# Shaping a nanobody against holo-[acyl-carrier-protein] synthase

A leucine on one helix of *Chlamydia felis* holo-[acyl-carrier-protein] synthase lies at the center of this binding site. Our starting binder, a 113-residue nanobody, gathers around that greasy side chain and reaches out to the polar residues beyond it.

Target sequence: MQMAHIGTDIIEIARIRKAIETHNQRMLNKIFTKKEQEYCLRLTNPYPSFAARFAGKEAVAKALGTGIGKVIGWKDIEILTSPKQPKVHLPPRVYKELGISKVLLSISHSREYATAMAVALV

Starting nanobody: DVQLVESGGGLVQPGGSLRLSCAASESIKNIVFLAWYRQGPGEQRELVAVILGDELTHYADSVKGRFTISRDNAKNMVYLLMSNLRPEDTAVYYCNRIQSTPWGQGTQVTVSS

The two are predicted to dock like this:
Amino acid sequence: MQMAHIGTDIIEIARIRKAIETHNQRMLNKIFTKKEQEYCLRLTNPYPSFAARFAGKEAVAKALGTGIGKVIGWKDIEILTSPKQPKVHLPPRVYKELGISKVLLSISHSREYATAMAVALV
Amino acid sequence: DVQLVESGGGLVQPGGSLRLSCAASESIKNIVFLAWYRQGPGEQRELVAVILGDELTHYADSVKGRFTISRDNAKNMVYLLMSNLRPEDTAVYYCNRIQSTPWGQGTQVTVSS
């Protein structure tokens, strides 16, 4: 039986917008990779996509059992756009150190909220 | 609250160039997203160019390679350099923060053969 760990997160898009407006590009550069920022910039309204990636990183960190911190930082979790579902990119050391074979992610948003669910397969 | 005032519009021939300016009432160095929009007669306002921070930019397909957005934080200015202008670029141009209100009065650009 393959072991699976689940993480989920939900966030108000307005909270992410306010944080970005308050902390400017320093926050974006601390949390999001350049590829993530470039993707979101292509959208007419980038805030739902930033919020979804924020929730996605939280969900992944929860599924990995570490949270965001010393072991896994914000930019260690890169969420890339893909035709079917978001692709999660993690450093090889994370897979090795935590014994994780694969991480799956689903993200969605409404006008007000972004949500994410991650599954880490052992 | 930051007020943004557009200027630099005018009448220009096809193939010509024009630089639009957007003057801010306060410091813009901490404003992450600054953008130019345009609205042609009877059309909806559309995003033309956006700058994130100091170097990441994105352009509408219709203006790629012809328009350049930039910002000067020391002068509290945002610019749109338009080159190789075409009649289709005729519009009122606005600058604003992404997903923000209110809108300024804009600056009219008319490209006429």

Residues are numbered sequentially along each chain, without an antibody numbering scheme. No experiment backs the structures or binding outcomes here; all are computed predictions.

The central leucine is the target's Leu41, contacted by the binder's Phe33 in CDR1 and Val50, Leu52 and His58 in CDR2. CDR1 also meets target Ile20 and Asn24, while CDR3 lies against Arg17, Asn45 and Pro46. Every mutation is made in the binder, and each design is compared with the reference, meaning the best design so far.

## 1. Leu56Gln/Gln99Glu

For Leu56Gln/Gln99Glu, the prediction is that binding falls sharply. In the reference, Leu56 of CDR2 rests on target Lys34, Gln37 and Glu38. Gln99 of CDR3 lies against target Asn45 and hydrogen-bonds through its backbone to Arg17. The variant cannot be placed reliably on the target. One mutation gives up a hydrophobic surface and the other adds a charge, and we cannot apportion the blame.

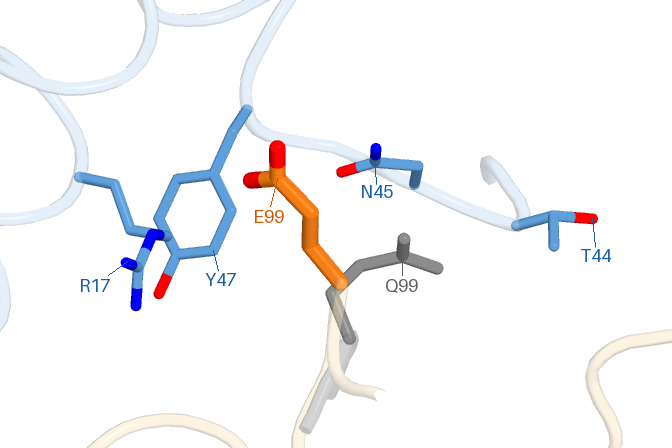
Gln99Glu beside target Arg17, Thr44, Asn45 and Tyr47, with the old side chain gray, the new one orange and target residues blue. The close-ups each come from a single predicted structure, whose polar contacts are dashed; the description keeps to bonds found in a majority of the models.

## 2. Val50Ser

Val50Ser deserves a look because it severely impairs predicted binding. Val50 of CDR2 touches target Leu41, and with serine there, no dependable complex emerges. In this reference, a smaller, polar side chain may be unable to make up for the lost hydrophobic contact.

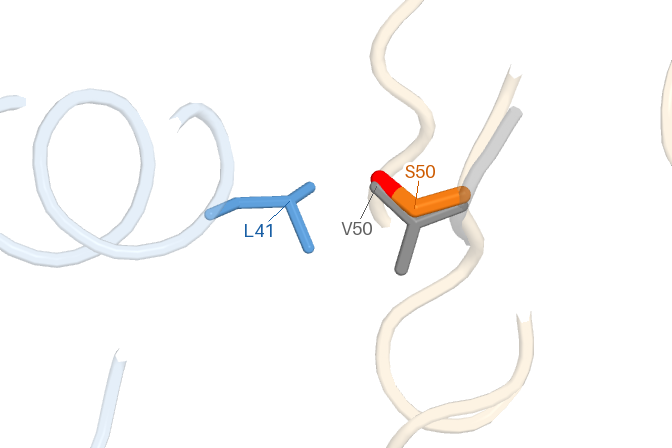
Val50Ser beside target Leu41.

## 3. Leu52Glu

The Leu52Glu variant is predicted to engage the target less strongly than the reference does. Leu52 of CDR2 sits against target Gln25, Leu28 and Leu41, while the variant's placement is uncertain. A plausible cost is that a carboxylate must shed water to lie beside two leucines, which offer it no compensating charge.

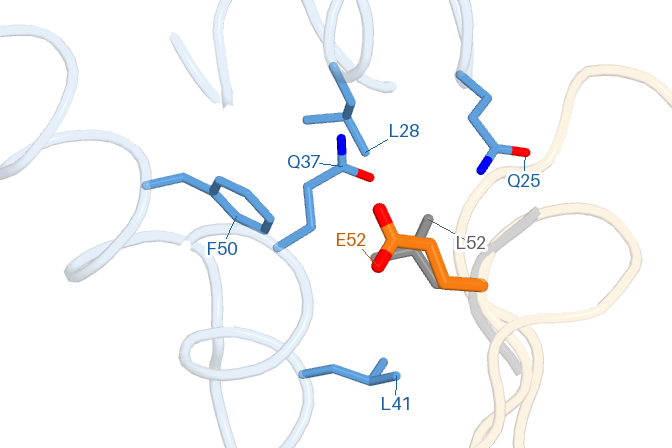
Leu52Glu laid onto the reference pose, near target Gln25, Leu28, Gln37 and Leu41.

## 4. Gln99Leu

The binder now carries Gln99Leu, and a large loss of predicted binding follows. No trustworthy pose is found. Leucine could in principle keep the backbone hydrogen bond to target Arg17, so suspicion falls on the side chain. Glutamine's amide probably suits the polar neighborhood of target Asn45 better than a hydrocarbon does.

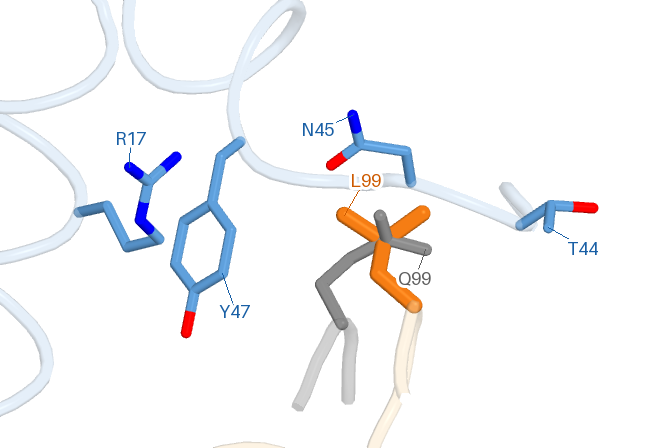
Gln99Leu beside target Arg17, Thr44, Asn45 and Tyr47.

## 5. Phe33Trp

With Phe33Trp, computed affinity is far down. Phe33 nestles among target Leu41, Pro46, Tyr47 and Phe50, a hydrophobic pocket well suited to a flat ring. Tryptophan is aromatic too, yet this binder has no convincing position on the target. The larger indole may simply not fit.

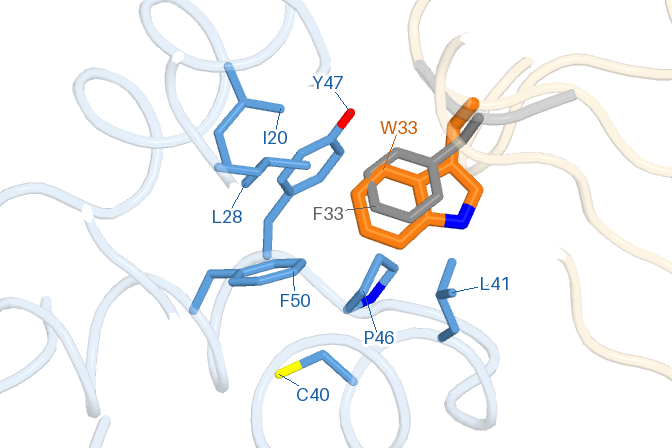
Phe33Trp among target residues including Leu41, Pro46, Tyr47 and Phe50.

## 6. Asn30Asp

Given Asn30Asp, we expect diminished binding. Asn30 of CDR1 hydrogen-bonds to target Asn24, and the variant's pose is unresolved. Aspartate keeps the shape of asparagine but trades a hydrogen-bond donor for a negative charge, which may be unwelcome near target Glu21.

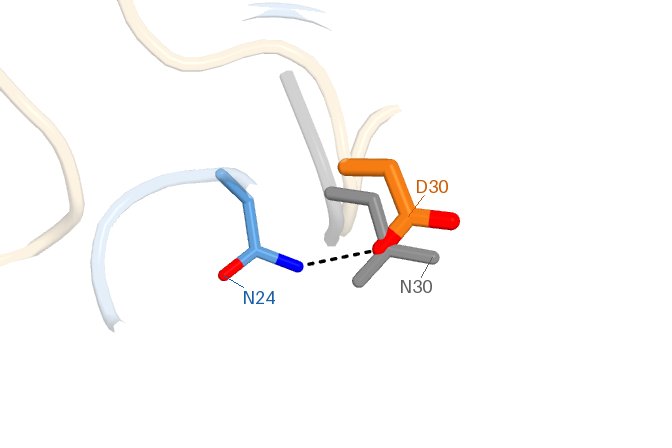
Asn30Asp beside target Asn24.

## 7. Ser100Tyr

The call for Ser100Tyr is that predicted binding goes up. Ser100 of CDR3 only grazes target Arg17, and tyrosine does the same, so the contacts do not explain the gain. Tyr100 is carried forward in the new reference.

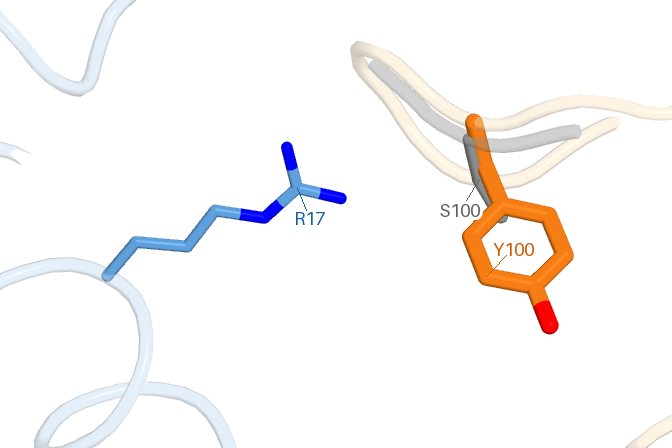
Ser100Tyr beside target Arg17.

## 8. Thr101Ser

Thr101Ser merits attention because it leaves predicted binding about where it was. Neither threonine nor serine at this CDR3 position makes lasting contact with the target, so removing a methyl group plausibly matters little. The reference keeps Thr101.

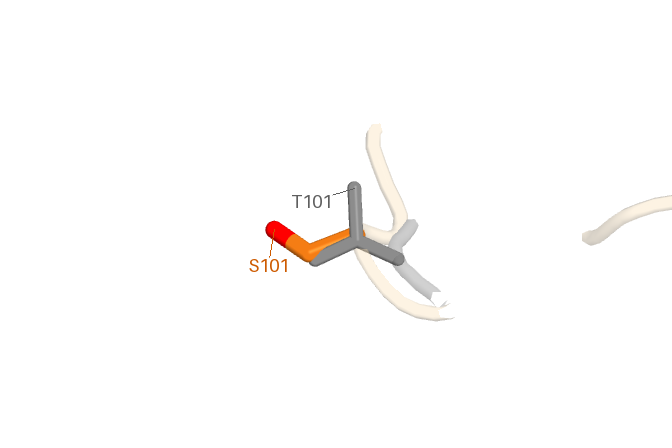
Thr101Ser, with no target residue close enough to be drawn.

## 9. Leu56Ser/Tyr100Ile

The Leu56Ser/Tyr100Ile variant is expected to hold the target far less strongly than the reference does, and it has no reliable pose. Serine is probably too short to cover target Lys34, Gln37 and Glu38 as Leu56 does. Isoleucine, meanwhile, replaces the helpful tyrosine near target Arg17. Either or both could be responsible.

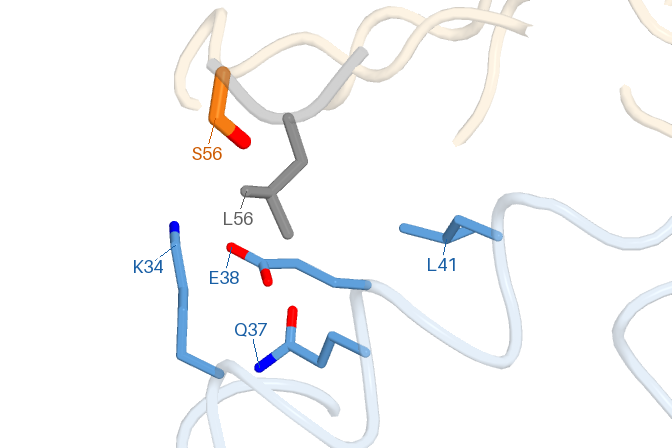
Leu56Ser beside target Lys34, Gln37, Glu38 and Leu41.

## 10. Phe33Lys/Val50Trp

When the binder takes on Phe33Lys/Val50Trp, severe impairment of predicted binding follows. Both original residues touch target Leu41, and the double mutant yields no credible complex. Lysine would bring a charge into the hydrophobic pocket, and tryptophan would need much more room than valine. These effects cannot be separated here.

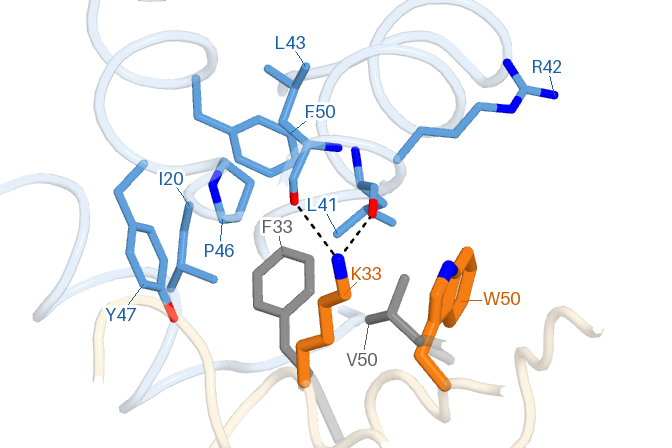
Phe33Lys/Val50Trp among target residues including Leu41, Arg42, Pro46, Tyr47 and Phe50.

## 11. Val50Ser

With Val50Ser, now on the Tyr100 reference, computed affinity drops steeply. As in design 2, the valine that touches target Leu41 is gone and the binder cannot be positioned with confidence. Tyr100, over in CDR3, evidently does not offset the change.

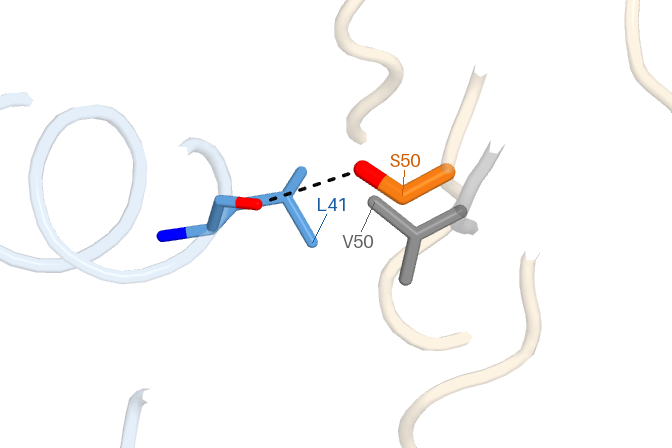
Val50Ser beside target Leu41.

## 12. Phe33Trp/Gln99Ser

Given Phe33Trp/Gln99Ser, we expect greatly diminished binding. No firm pose is available. Tryptophan again replaces the ring in the target's pocket, while serine shortens a side chain that now lies against target Asn45 and Tyr47. Phe33Trp was very damaging alone, so we learn little about Ser99.

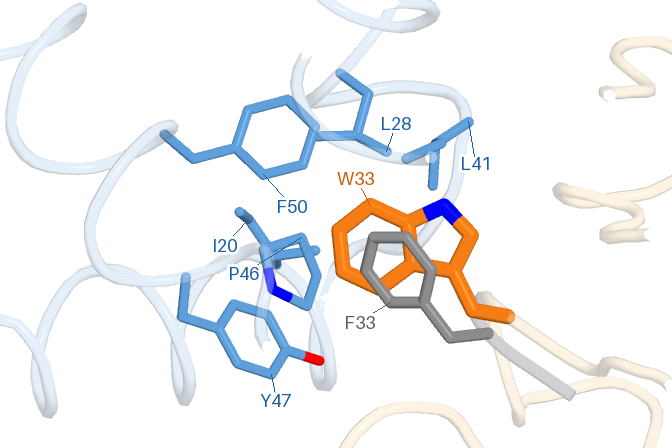
Phe33Trp among target residues including Leu41, Pro46, Tyr47 and Phe50.

## 13. Phe33Leu

For Phe33Leu, the prediction is that binding goes down. Leucine keeps the contact with target Tyr47 but loses those that phenylalanine makes with Leu41, Pro46 and Phe50. Hydrophobicity alone seems insufficient: the side chain apparently needs the ring's breadth to span the pocket.

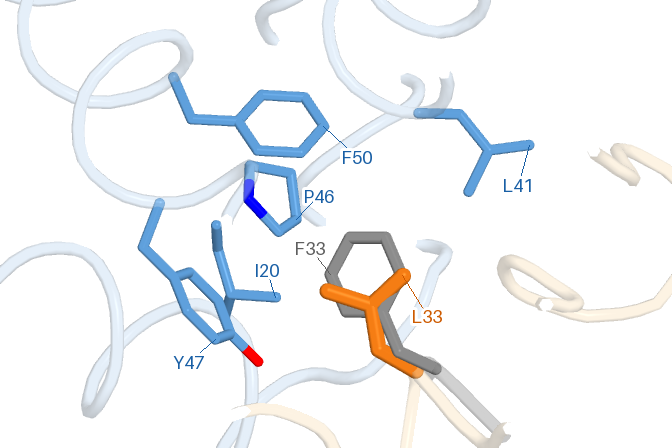
Phe33Leu among target Ile20, Leu41, Pro46, Tyr47 and Phe50.

## 14. Phe33Val

Phe33Val is instructive because it greatly weakens predicted binding. Valine is shorter still than leucine, and the binder no longer has a well-defined pose. It probably leaves much of the space between target Leu41 and Tyr47 empty. With larger and smaller replacements both faring poorly, the pocket appears selective for size and shape.

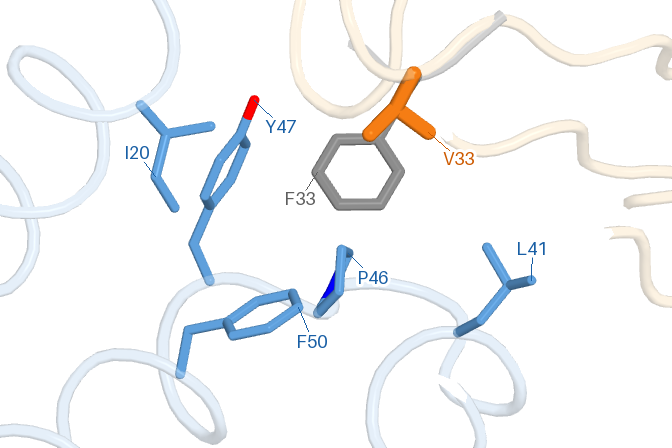
Phe33Val laid onto the reference pose, among target Ile20, Leu41, Pro46, Tyr47 and Phe50.

## 15. Asn30Ser

The Asn30Ser variant is predicted to engage the target about as strongly as the reference does. The hydrogen bond to target Asn24 gives way to glancing contacts with Glu21 and Asn24. That bond therefore looks dispensable, which suggests that aspartate's problem in design 6 is its charge. The reference keeps Asn30.

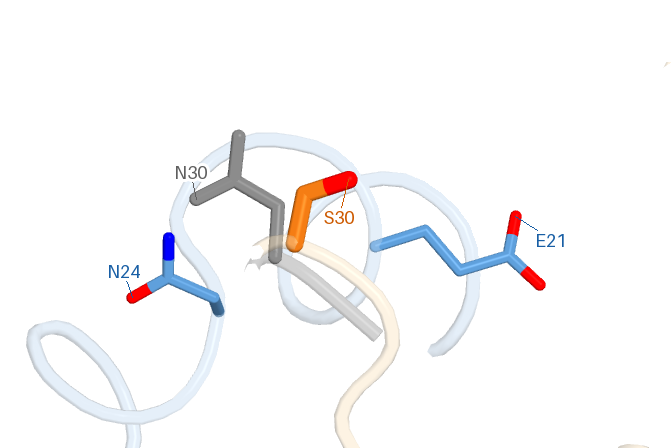
Asn30Ser beside target Glu21 and Asn24.

## 16. Arg97Tyr

The binder is altered by Arg97Tyr, and the computed consequence is a large loss of binding, with no dependable pose. Arg97 of CDR3 has no persistent target contact, so direct contacts offer no explanation. It might support the loop's shape or provide favorable charge near target Glu21, but both ideas are conjecture.

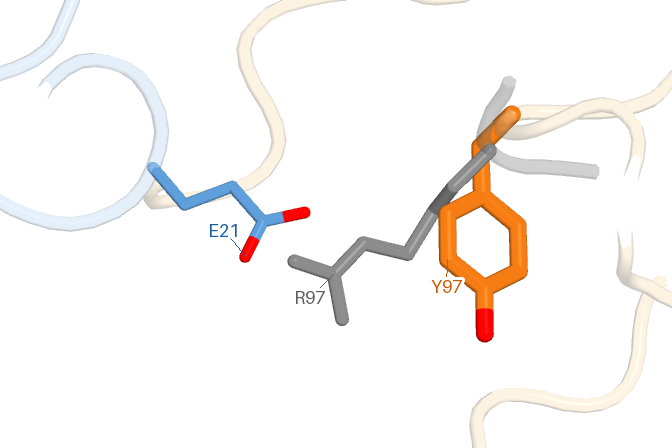
Arg97Tyr near target Glu21.

## 17. Leu52Asn/Thr101Ser

With Leu52Asn/Thr101Ser, computed affinity is far up. Where Leu52 presses on target Gln25, Leu28 and Leu41, asparagine only brushes Gln25, Gln37 and Leu41. Other binder residues gain contacts: Phe33 reaches target Leu28, the Gly53 backbone hydrogen-bonds to Gln25, and Asp54 rests against Gln25. Ser101 stays clear of the target.

Thr101Ser alone made no real difference on this same reference, so Leu52Asn is the likely source of the gain. A compact, neutral amide may let its neighbors settle against the target without the charge that glutamate brings. Both mutations enter the reference.

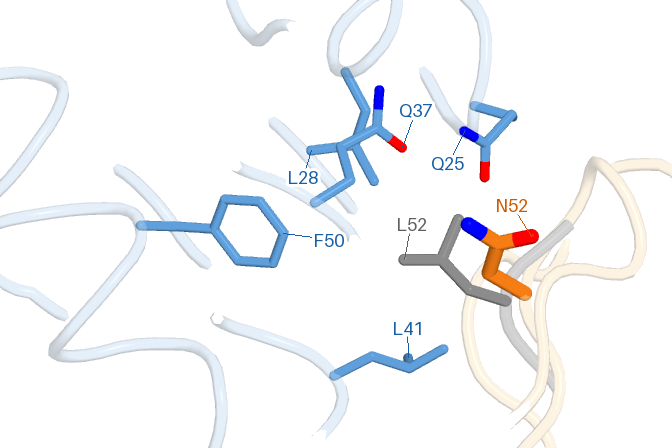
Leu52Asn among target Gln25, Leu28, Gln37, Leu41 and Phe50.

## 18. Val50Ser

Given Val50Ser on the reference containing Asn52 and Ser101, we expect improved binding. Serine still touches target Leu41 and adds a hydrogen bond to its backbone, which valine's side chain cannot make. The binder's Gln99 also gains a hydrogen bond to the backbone of target Thr44.

The same mutation is heavily penalized in designs 2 and 11, both of which have Leu52. Perhaps Asn52 lets CDR2 sit so that the hydroxyl finds a partner, repaying the cost of removing it from water. Ser50 joins the reference.

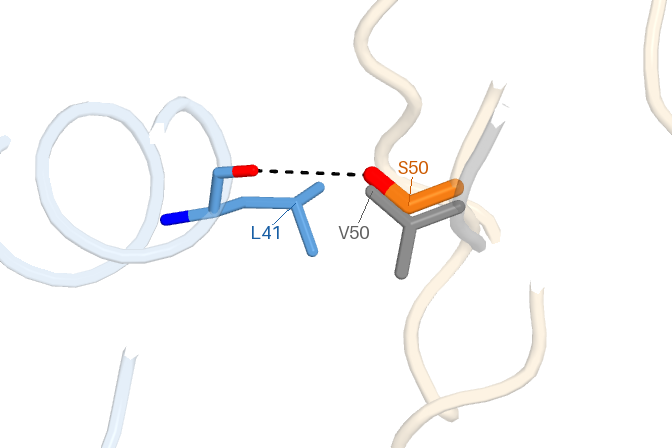
Val50Ser beside target Leu41.

## 19. Asn30Arg/Phe33Ile

The call for Asn30Arg/Phe33Ile is that predicted binding falls a long way. Arginine loses the hydrogen bond to target Asn24 and merely skims Glu21, Thr22 and Asn24. Isoleucine retains target Leu41 and Phe50 but gives up Leu28, Pro46 and Tyr47.

Elsewhere, Ser50 no longer nestles against target Leu41, and Gln99 loses its backbone bond to Arg17. New contacts from binder Val32 to target Leu28 and from Asn52 to Gln25 do not compensate. Earlier results make Phe33Ile the stronger suspect, although neither mutation is tested alone.

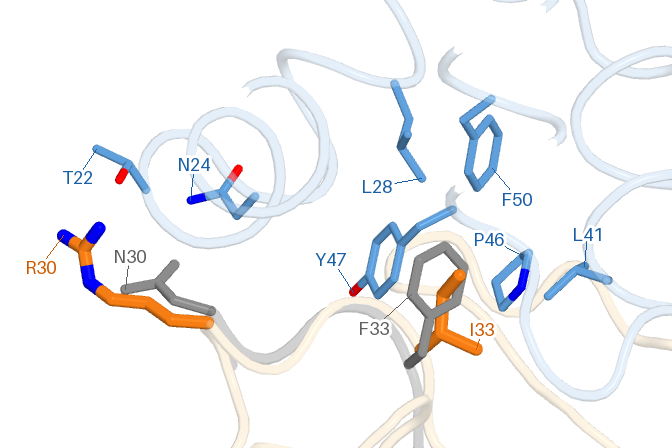
Asn30Arg/Phe33Ile among target residues including Asn24, Leu28, Leu41, Pro46, Tyr47 and Phe50.

## The resulting nanobody

The best design overall is design 18, which differs from the start by Val50Ser/Leu52Asn/Ser100Tyr/Thr101Ser. It is predicted to bind far better than the starting nanobody, with a confidently modelled interface.

Final sequence: DVQLVESGGGLVQPGGSLRLSCAASESIKNIVFLAWYRQGPGEQRELVASINGDELTHYADSVKGRFTISRDNAKNMVYLLMSNLRPEDTAVYYCNRIQYSPWGQGTQVTVSS

Its final model shows hydrogen bonds that are not evident when the mutations first appear: binder Asn52 to target Gln37, and binder Tyr100 to target Glu21. These may help explain the two residues' value. Binder Asp54 and Gln99 also hydrogen-bond to target Asn29 and Asn45, respectively.

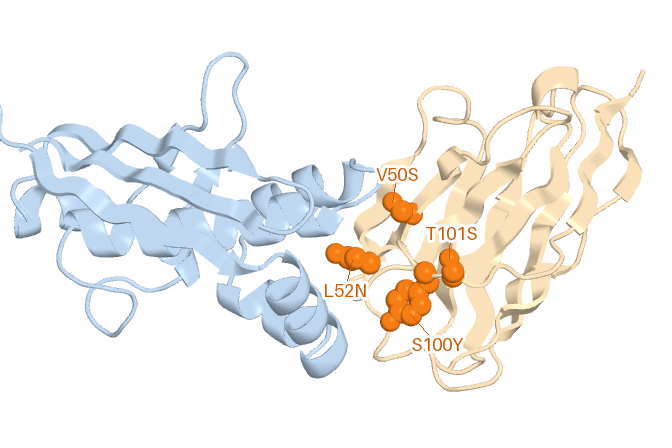
The whole final complex, with the target pale blue, the binder pale orange and side chains that differ from the start as orange spheres.

## What this target wants

The predictions favor a hydrophobic anchor surrounded by well-placed polar groups. The anchor is binder Phe33, set among target Leu28, Leu41, Pro46, Tyr47 and Phe50. Both the bulkier tryptophan and the smaller leucine and valine fare worse there.

In CDR2, they favor a neutral amide at position 52, facing target Gln37, and serine at 50, bonding to the backbone of target Leu41. Serine helps only in the background containing Asn52; alongside Leu52, valine is much preferred. Leu56 is sensible to retain, though it is never changed alone.

In CDR3, they favor Gln99 beside target Thr44 and Asn45, tyrosine at 100 near Arg17 and Glu21, and Arg97 despite its lack of steady contact. Binder position 30 accepts asparagine or serine, and 101 accepts threonine or serine. The predictions argue against acidic residues at 30 or 52, leucine at 99 and tyrosine at 97, and against assuming that a mutation behaves the same once its neighbors have changed.